# A nanobody against a Bordetella NADP-binding domain protein

Our target is a Bordetella protein containing a 6-phosphogluconate dehydrogenase NADP-binding domain. The site we are looking at consists of a helix, the loop that follows it, and a second loop nearby.

Here is the target, possibly just one domain of the protein: MDTISIIGLNDTGAHAARQLLACQPDCDITVYDRDPLRGEAFRGQATLAGSPAEALRESRLIVLALSDPHEIDRVLRRYSDGDVTVTLRGKQVLDLCPHAGDWGRQLAHAIRAAGADYRPSTARELPGLIAGAVSARSP

And here is the starting nanobody: QLQLVESGGGLVQAGGSLRLSCTASGSTNNMGWFRQGPGKEREFVAYIFRDDGETYYADSVKGRFTISRDNAKNTLYLQMNSLKSEDTAVYYCAAQIYGGRRSHVWGKGTRVTVSS

In silico complex, binder last:
Amino acid sequence: MDTISIIGLNDTGAHAARQLLACQPDCDITVYDRDPLRGEAFRGQATLAGSPAEALRESRLIVLALSDPHEIDRVLRRYSDGDVTVTLRGKQVLDLCPHAGDWGRQLAHAIRAAGADYRPSTARELPGLIAGAVSARSP
Amino acid sequence: QLQLVESGGGLVQAGGSLRLSCTASGSTNNMGWFRQGPGKEREFVAYIFRDDGETYYADSVKGRFTISRDNAKNTLYLQMNSLKSEDTAVYYCAAQIYGGRRSHVWGKGTRVTVSS
């Protein structure tokens, strides 16, 4: 069974989680936010991860919905625009809150150097991108 | 075991309307409608969340279809207006059960045929 982890439950991330629950009924969804009250909206619908590391471990397909660069760095254990120090080998990262400019380019490079495919995306694009990233299951 | 029974399908002229119902044998969490046209894969139509009633629609049906639910009757509805030939499909009800991370439970479907 395919799994998707959504890290960040701001308006963008929460919308993405609900869209995937609606559009991808055969996928298991894991959600994480540093504010546990945001995760509570998904109790009984998704797996509530207790940490970024748990959310990263649960799924090959990672949806980032974090607009704060400091929170992104904490999730990826990335220090001062440096290397990503968590392993992302074999993962695909879809970033719903991409940053423009040098910081965004450096983040994309660091994620790829850690072994993941990285793609800036929108919530509207997720159903099509997810179908391409994981095998579609047919009855 | 939760069971879902769809009804209300039939033959309808293009431009016409139809209302589908799906009755669940017990309480459900989120619910939705999916459809499978001839020779096509099953696709998303509409979804409604139990907690706040928020709705989601496929782009192809926005403005024409309305999903709603009556939790007291364990019943899901799909009002389909301005029907087009491409809406011809078997329509399936799906429901997420409480306390599960699992996939949805599915009904047997009801056939809708839109003629010119």

Numbering runs sequentially along each chain, without an antibody scheme. The target's helix presents H15, R18, Q19, L21, A22 and C23, the following loop presents P25, and the second loop runs from G44 to T47. Every structure here is a computer model, and every effect on binding is predicted from those models, not measured.

Each step mutates the best design so far, which we call the reference.

## 1. Y47E and D52S

We begin around the binder's CDR2 with Y47E and D52S. Y47 rests against the target's L21 and A22, and D52 forms a salt bridge with its R18. Basically, the pair pushes predicted binding sharply downward. No reliable pose emerges. A charge beside nonpolar side chains or the lost salt bridge could be responsible, and we keep the starting design.

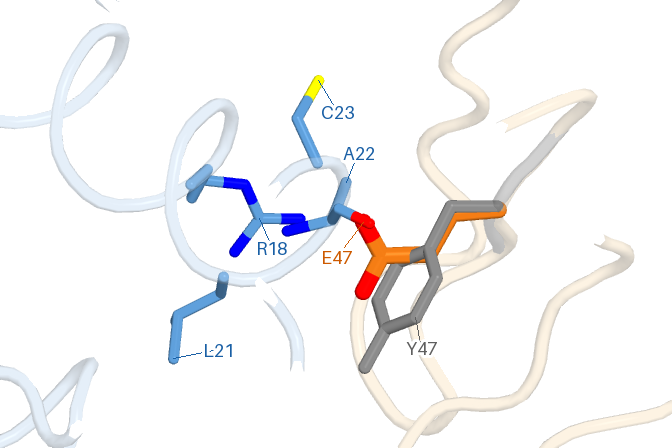
Y47E laid onto the earlier pose, with the old side chain gray, the new one orange, and target R18, L21, A22 and C23 blue. The close-ups each come from a single predicted structure, whose polar contacts are dashed; some don't hold up in repeat predictions, and the text doesn't count them.

## 2. Y98W

In CDR3, Y98W enlarges a ring that has no consistent contact with the target. The binder bearing it is predicted to stick about as well as the reference. Tryptophan finds no regular partner either, which probably explains the tie. The reference stays.

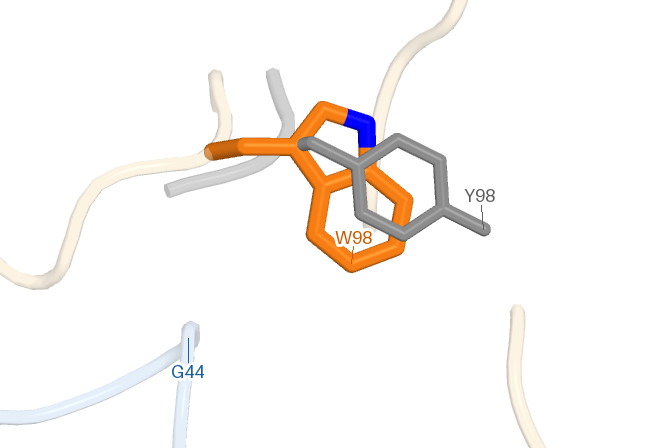
Y98W near target G44.

## 3. N30I and Y56F

N30I replaces a CDR1 residue that hydrogen-bonds to target Q45. Y56F takes the hydroxyl off a tyrosine that hydrogen-bonds to target H15 and lies across H15, R18, Q19 and A22. The variant shows greatly reduced binding in the prediction, and we drop it. Its placement is uncertain. Both mutations remove hydrogen-bonding groups, so either loss might matter.

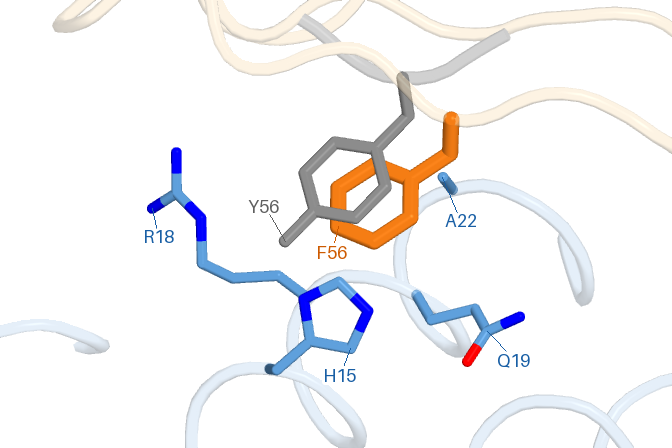
Y56F with target H15, R18, Q19 and A22.

## 4. Q96R

At the base of CDR3, Q96R puts a long, charged side chain where glutamine leans on target Q45. As long as it is included, the binder is expected to underperform the reference. The arginine only grazes target L21, P25 and Q45, suggesting a poor fit. Binder R102 gains a salt bridge to target D28 and a hydrogen bond to T47, apparently without compensating. We keep Q96.

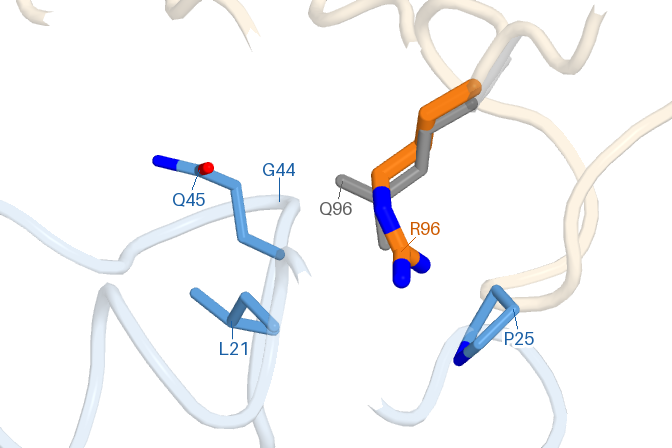
Q96R with target L21, P25, G44 and Q45.

## 5. F49M and R101Y

Now take F49M with R101Y. In CDR2, F49 sits against target R18 and L21, while R101 in CDR3 just brushes target D28. Modelled engagement of the target wanes severely, leaving no trustworthy pose. Flexible methionine may be a poor substitute for a flat ring, though we cannot separate the two mutations. Neither is kept.

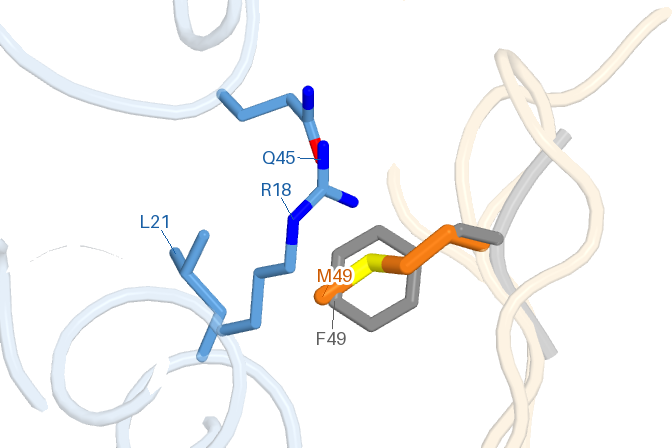
F49M with target R18, L21 and Q45.

## 6. N29S and H104F

N29S shortens a CDR1 residue that skims target G44 and Q45, and H104F changes a CDR3 ring resting on target P25. Basically, these mutations drive predicted binding far down, so both are discarded. Without a dependable pose, the contacts cannot tell us why.

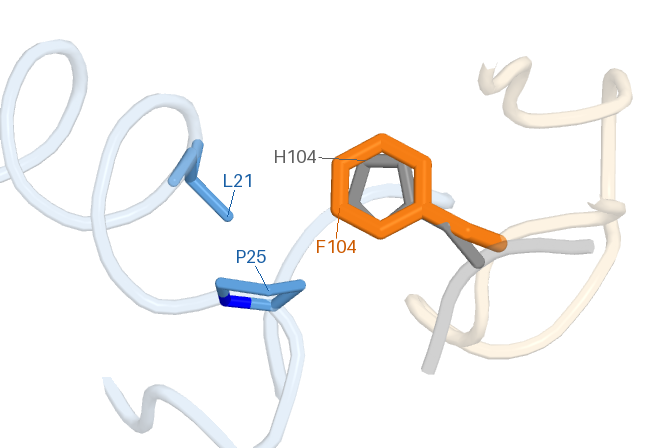
H104F beside target L21 and P25.

## 7. N29Q and Y47L

N29Q lengthens that same residue near target G44 and Q45, while Y47L replaces the ring against target L21 and A22. This binder is predicted to stick far worse than the reference, which stays. It cannot be placed with confidence. Perhaps position 47 needs more than a nonpolar side chain, but N29Q could also be responsible.

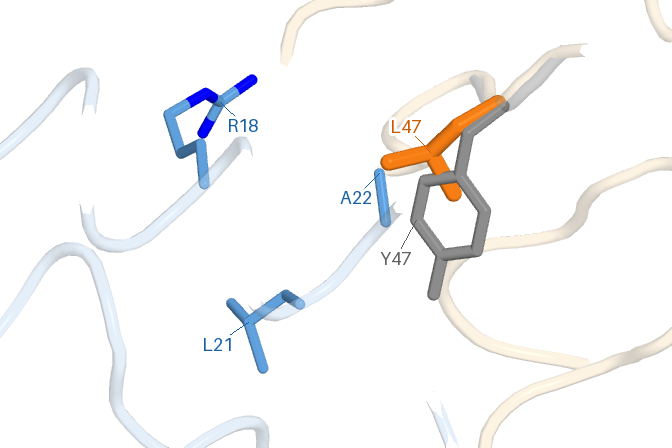
Y47L laid onto the earlier pose, with target R18, L21 and A22.

## 8. D51N

D51N neutralizes a CDR2 aspartate that forms a salt bridge with target R18. The variant shows improved predicted binding and becomes the reference. Yet N51 makes only glancing contact with target R18 and Q45, and binder Y56 loses its packing against H15. The contacts don't explain the gain. One possibility is that, with binder D52 and E54 already around R18, another carboxylate adds more repulsion than attraction.

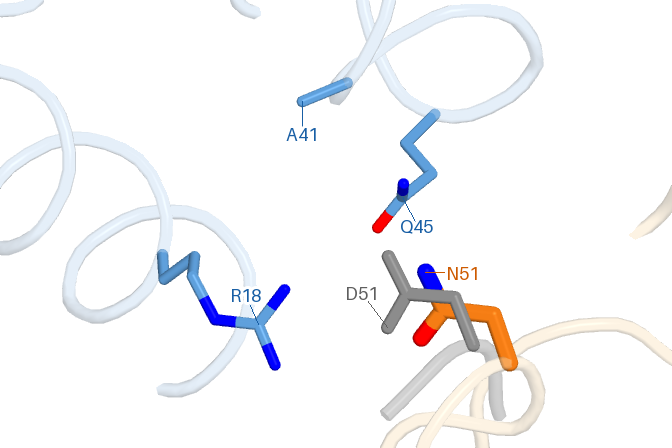
D51N with target R18, A41 and Q45.

## 9. N29D

In this reference, binder N29 hydrogen-bonds to the backbone of target G44, and N29D swaps its amide for a carboxylate. With that mutation included, we expect the binder to underperform the reference. D29 holds no lasting contact, plausibly because aspartate cannot donate a hydrogen bond. Binder R101 also loses a salt bridge to target D28, although Y56 regains its packing on the target's H15. We keep N29.

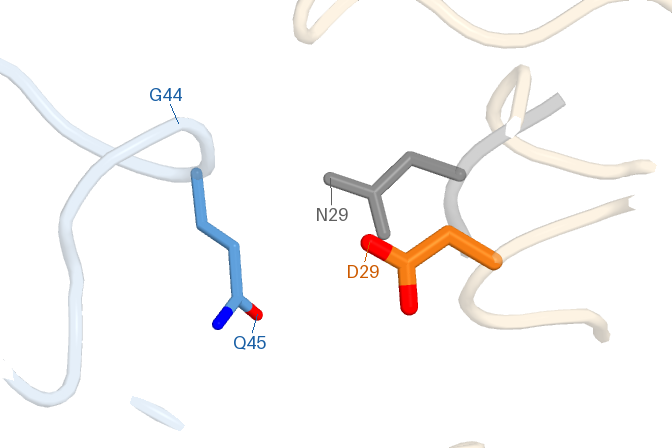
N29D beside target G44 and Q45.

## 10. F49E

F49E puts an acid in place of the ring lying against target R18 and L21. Predicted engagement falls away steeply, and no convincing pose remains. You might imagine glutamate pairing with R18, but the ring probably serves to cover leucine and the nonpolar stem of arginine. F49 stays.

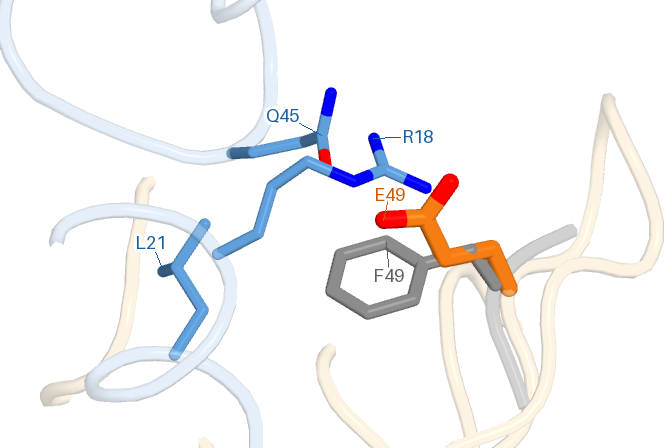
F49E laid onto the earlier pose, with target R18, L21 and Q45.

## 11. F49D and R102I

F49D replaces the same ring over target R18 and L21, and R102I replaces a CDR3 arginine lying along target G44 and Q45. Basically, the combination sends computed binding a long way down, and the reference stands. There is no secure pose to inspect, and this pair alone cannot tell us which mutation matters.

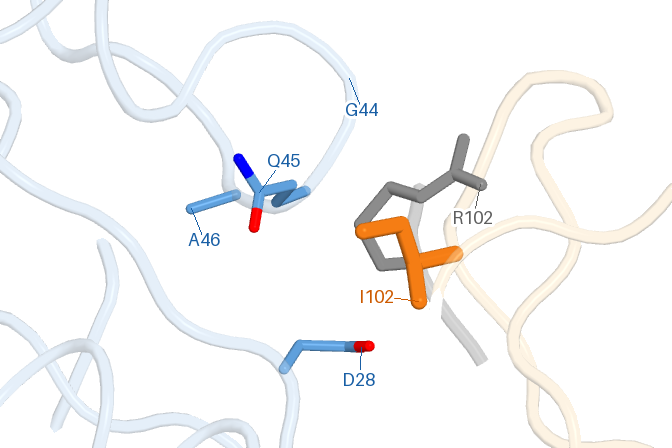
R102I laid onto the earlier pose, with target D28, G44, Q45 and A46.

## 12. F49D

Here is F49D alone, again replacing the ring that meets target R18 and L21. The binder bearing it is predicted to stick far worse than the reference, and is set aside. Its pose is unresolved too, so F49D suffices for a large loss. Like glutamate, aspartate likely brings charge where nonpolar packing is needed.

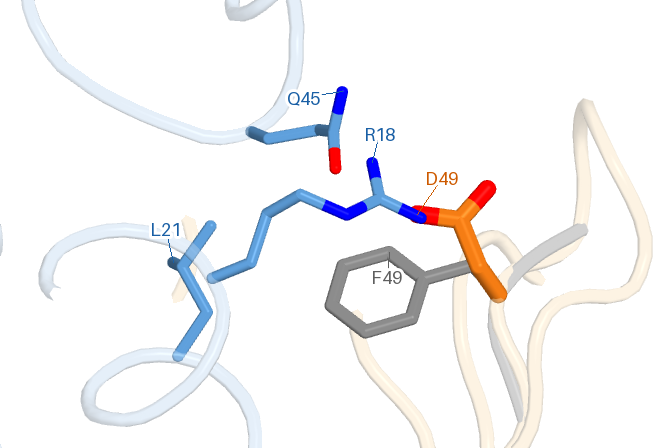
F49D laid onto the earlier pose, with target R18, L21 and Q45.

## 13. R102I

And here is R102I alone, changing the arginine beside target G44 and Q45. The variant shows essentially unchanged predicted binding. Isoleucine settles against target Q45 and A46, while binder R101 loses its salt bridge to D28. The position seems tolerant, which points to F49D as the problem in step 11. The reference retains R102.

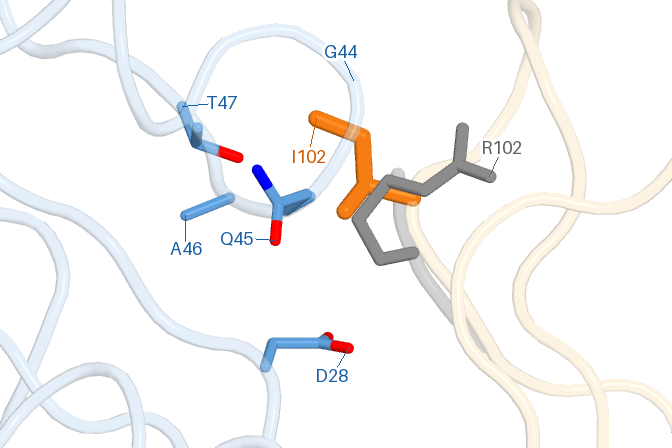
R102I with target D28, G44, Q45, A46 and T47.

## 14. Q96M

Q96M replaces a glutamine that now hydrogen-bonds to the backbone of target Q45. As long as it is included, the binder is expected to outbind the reference. Methionine packs against Q45, binder Y98 comes to rest on target G44 and Q45, and binder Y56 packs against H15 again. An uncharged, flexible chain may seat CDR3 better than either glutamine or arginine. We carry Q96M forward with D51N.

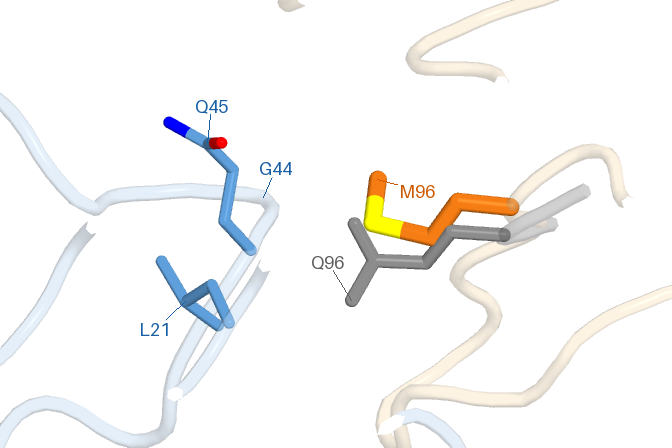
Q96M with target L21, G44 and Q45.

## 15. R101K

R101K keeps the positive charge of a binder residue that forms a salt bridge with target D28. Modelled engagement persists about unchanged. Lysine scarcely reaches D28, so that bridge probably contributes little, as step 13 also suggests. The reference keeps R101.

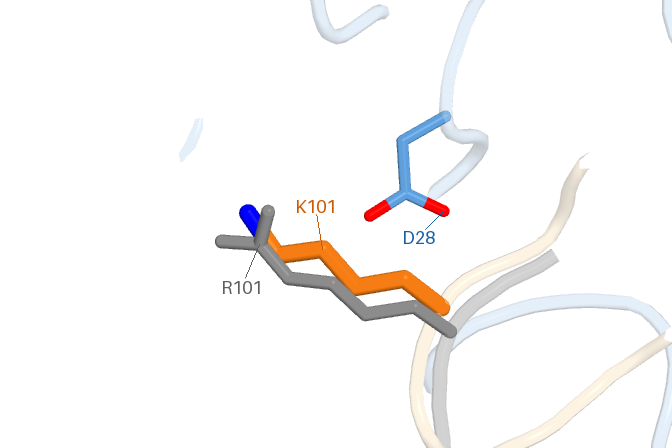
R101K beside target D28.

## 16. F49I and Y98F

F49I puts a branched chain in place of the ring now touching target R18, L21 and Q45. Y98F removes the hydroxyl from a tyrosine that covers target G44, Q45 and A46 and hydrogen-bonds to the A46 backbone. Basically, the pair pushes predicted binding steeply downward, with no credible pose, and we keep neither. The other results at position 49 cast suspicion on F49I, but it is not isolated here.

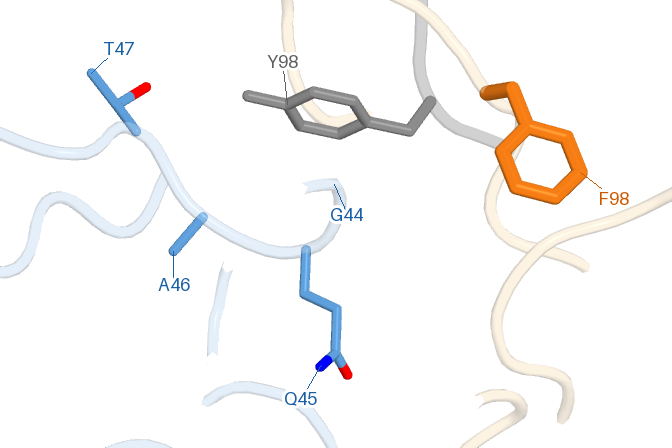
Y98F with target G44, Q45, A46 and T47.

## 17. Y98W and G99D

Y98W enlarges that ring over target G44, Q45 and A46, while G99D replaces a neighboring glycine with no regular target contact. The binder bearing both is predicted to stick better than the reference, and takes its place. W98 covers the same residues without the backbone hydrogen bond, and D99 finds no steady partner. A broader ring or a less flexible loop might help. Y98W was neutral in step 2, but on a different background, so neither mutation can claim the credit.

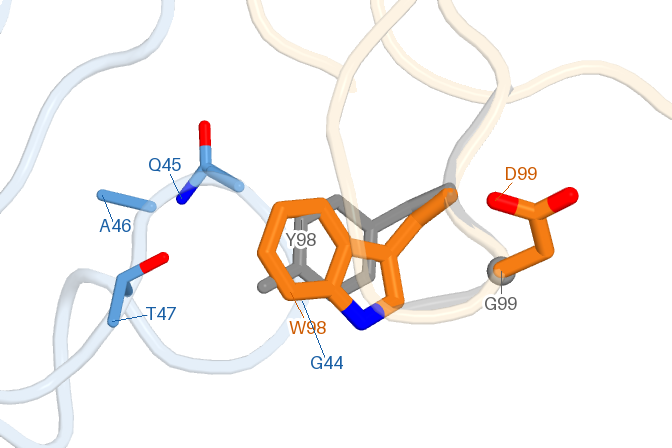
Y98W and G99D with target G44, Q45, A46 and T47.

## What this target wants

The best design overall carries D51N, Q96M, Y98W and G99D. It is predicted to bind far better than the start, and its interface is modelled with confidence.

Here is its sequence: QLQLVESGGGLVQAGGSLRLSCTASGSTNNMGWFRQGPGKEREFVAYIFRNDGETYYADSVKGRFTISRDNAKNTLYLQMNSLKSEDTAVYYCAAMIWDGRRSHVWGKGTRVTVSS

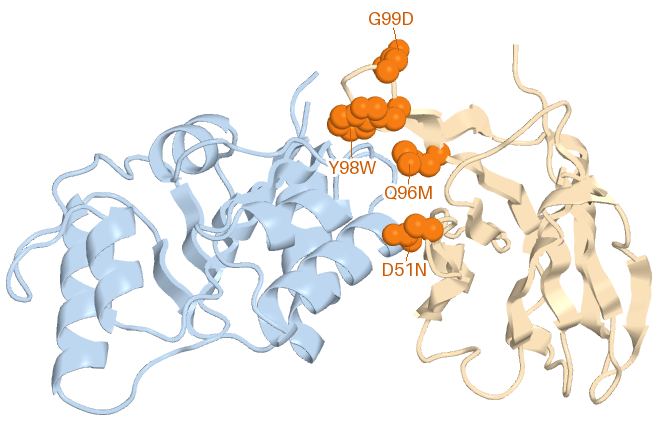
The whole final complex, with the target pale blue, the binder pale orange, and side chains that differ from the start as orange spheres.

Along the target's helix, the predictions favor aromatic cover from binder F44, Y47, F49 and Y56. The case is clearest for F49, since Y47 and Y56 change only in paired mutations and F44 is never varied. Target R18 pairs with binder D52 and E54, while position 51 does better as a neutral amide.

Around target P25, the model places the binder's F34, H104 and W106 rings. Binder R42 forms a salt bridge with target D26, and R102 hydrogen-bonds to the target backbone at L21, Q24 and C27, although an earlier reference tolerates isoleucine there.

At the target's second loop, the favored design offers a hydrogen bond from N30, methionine at 96 and a broad ring at 98, accompanied by D99.

The predictions argue against acids at binder positions 49 and 29, against arginine at 96, and more tentatively against disturbing N30, Y47, D52, Y56 or H104. Above all, they favor keeping the phenylalanine that lies against the target's R18 and L21.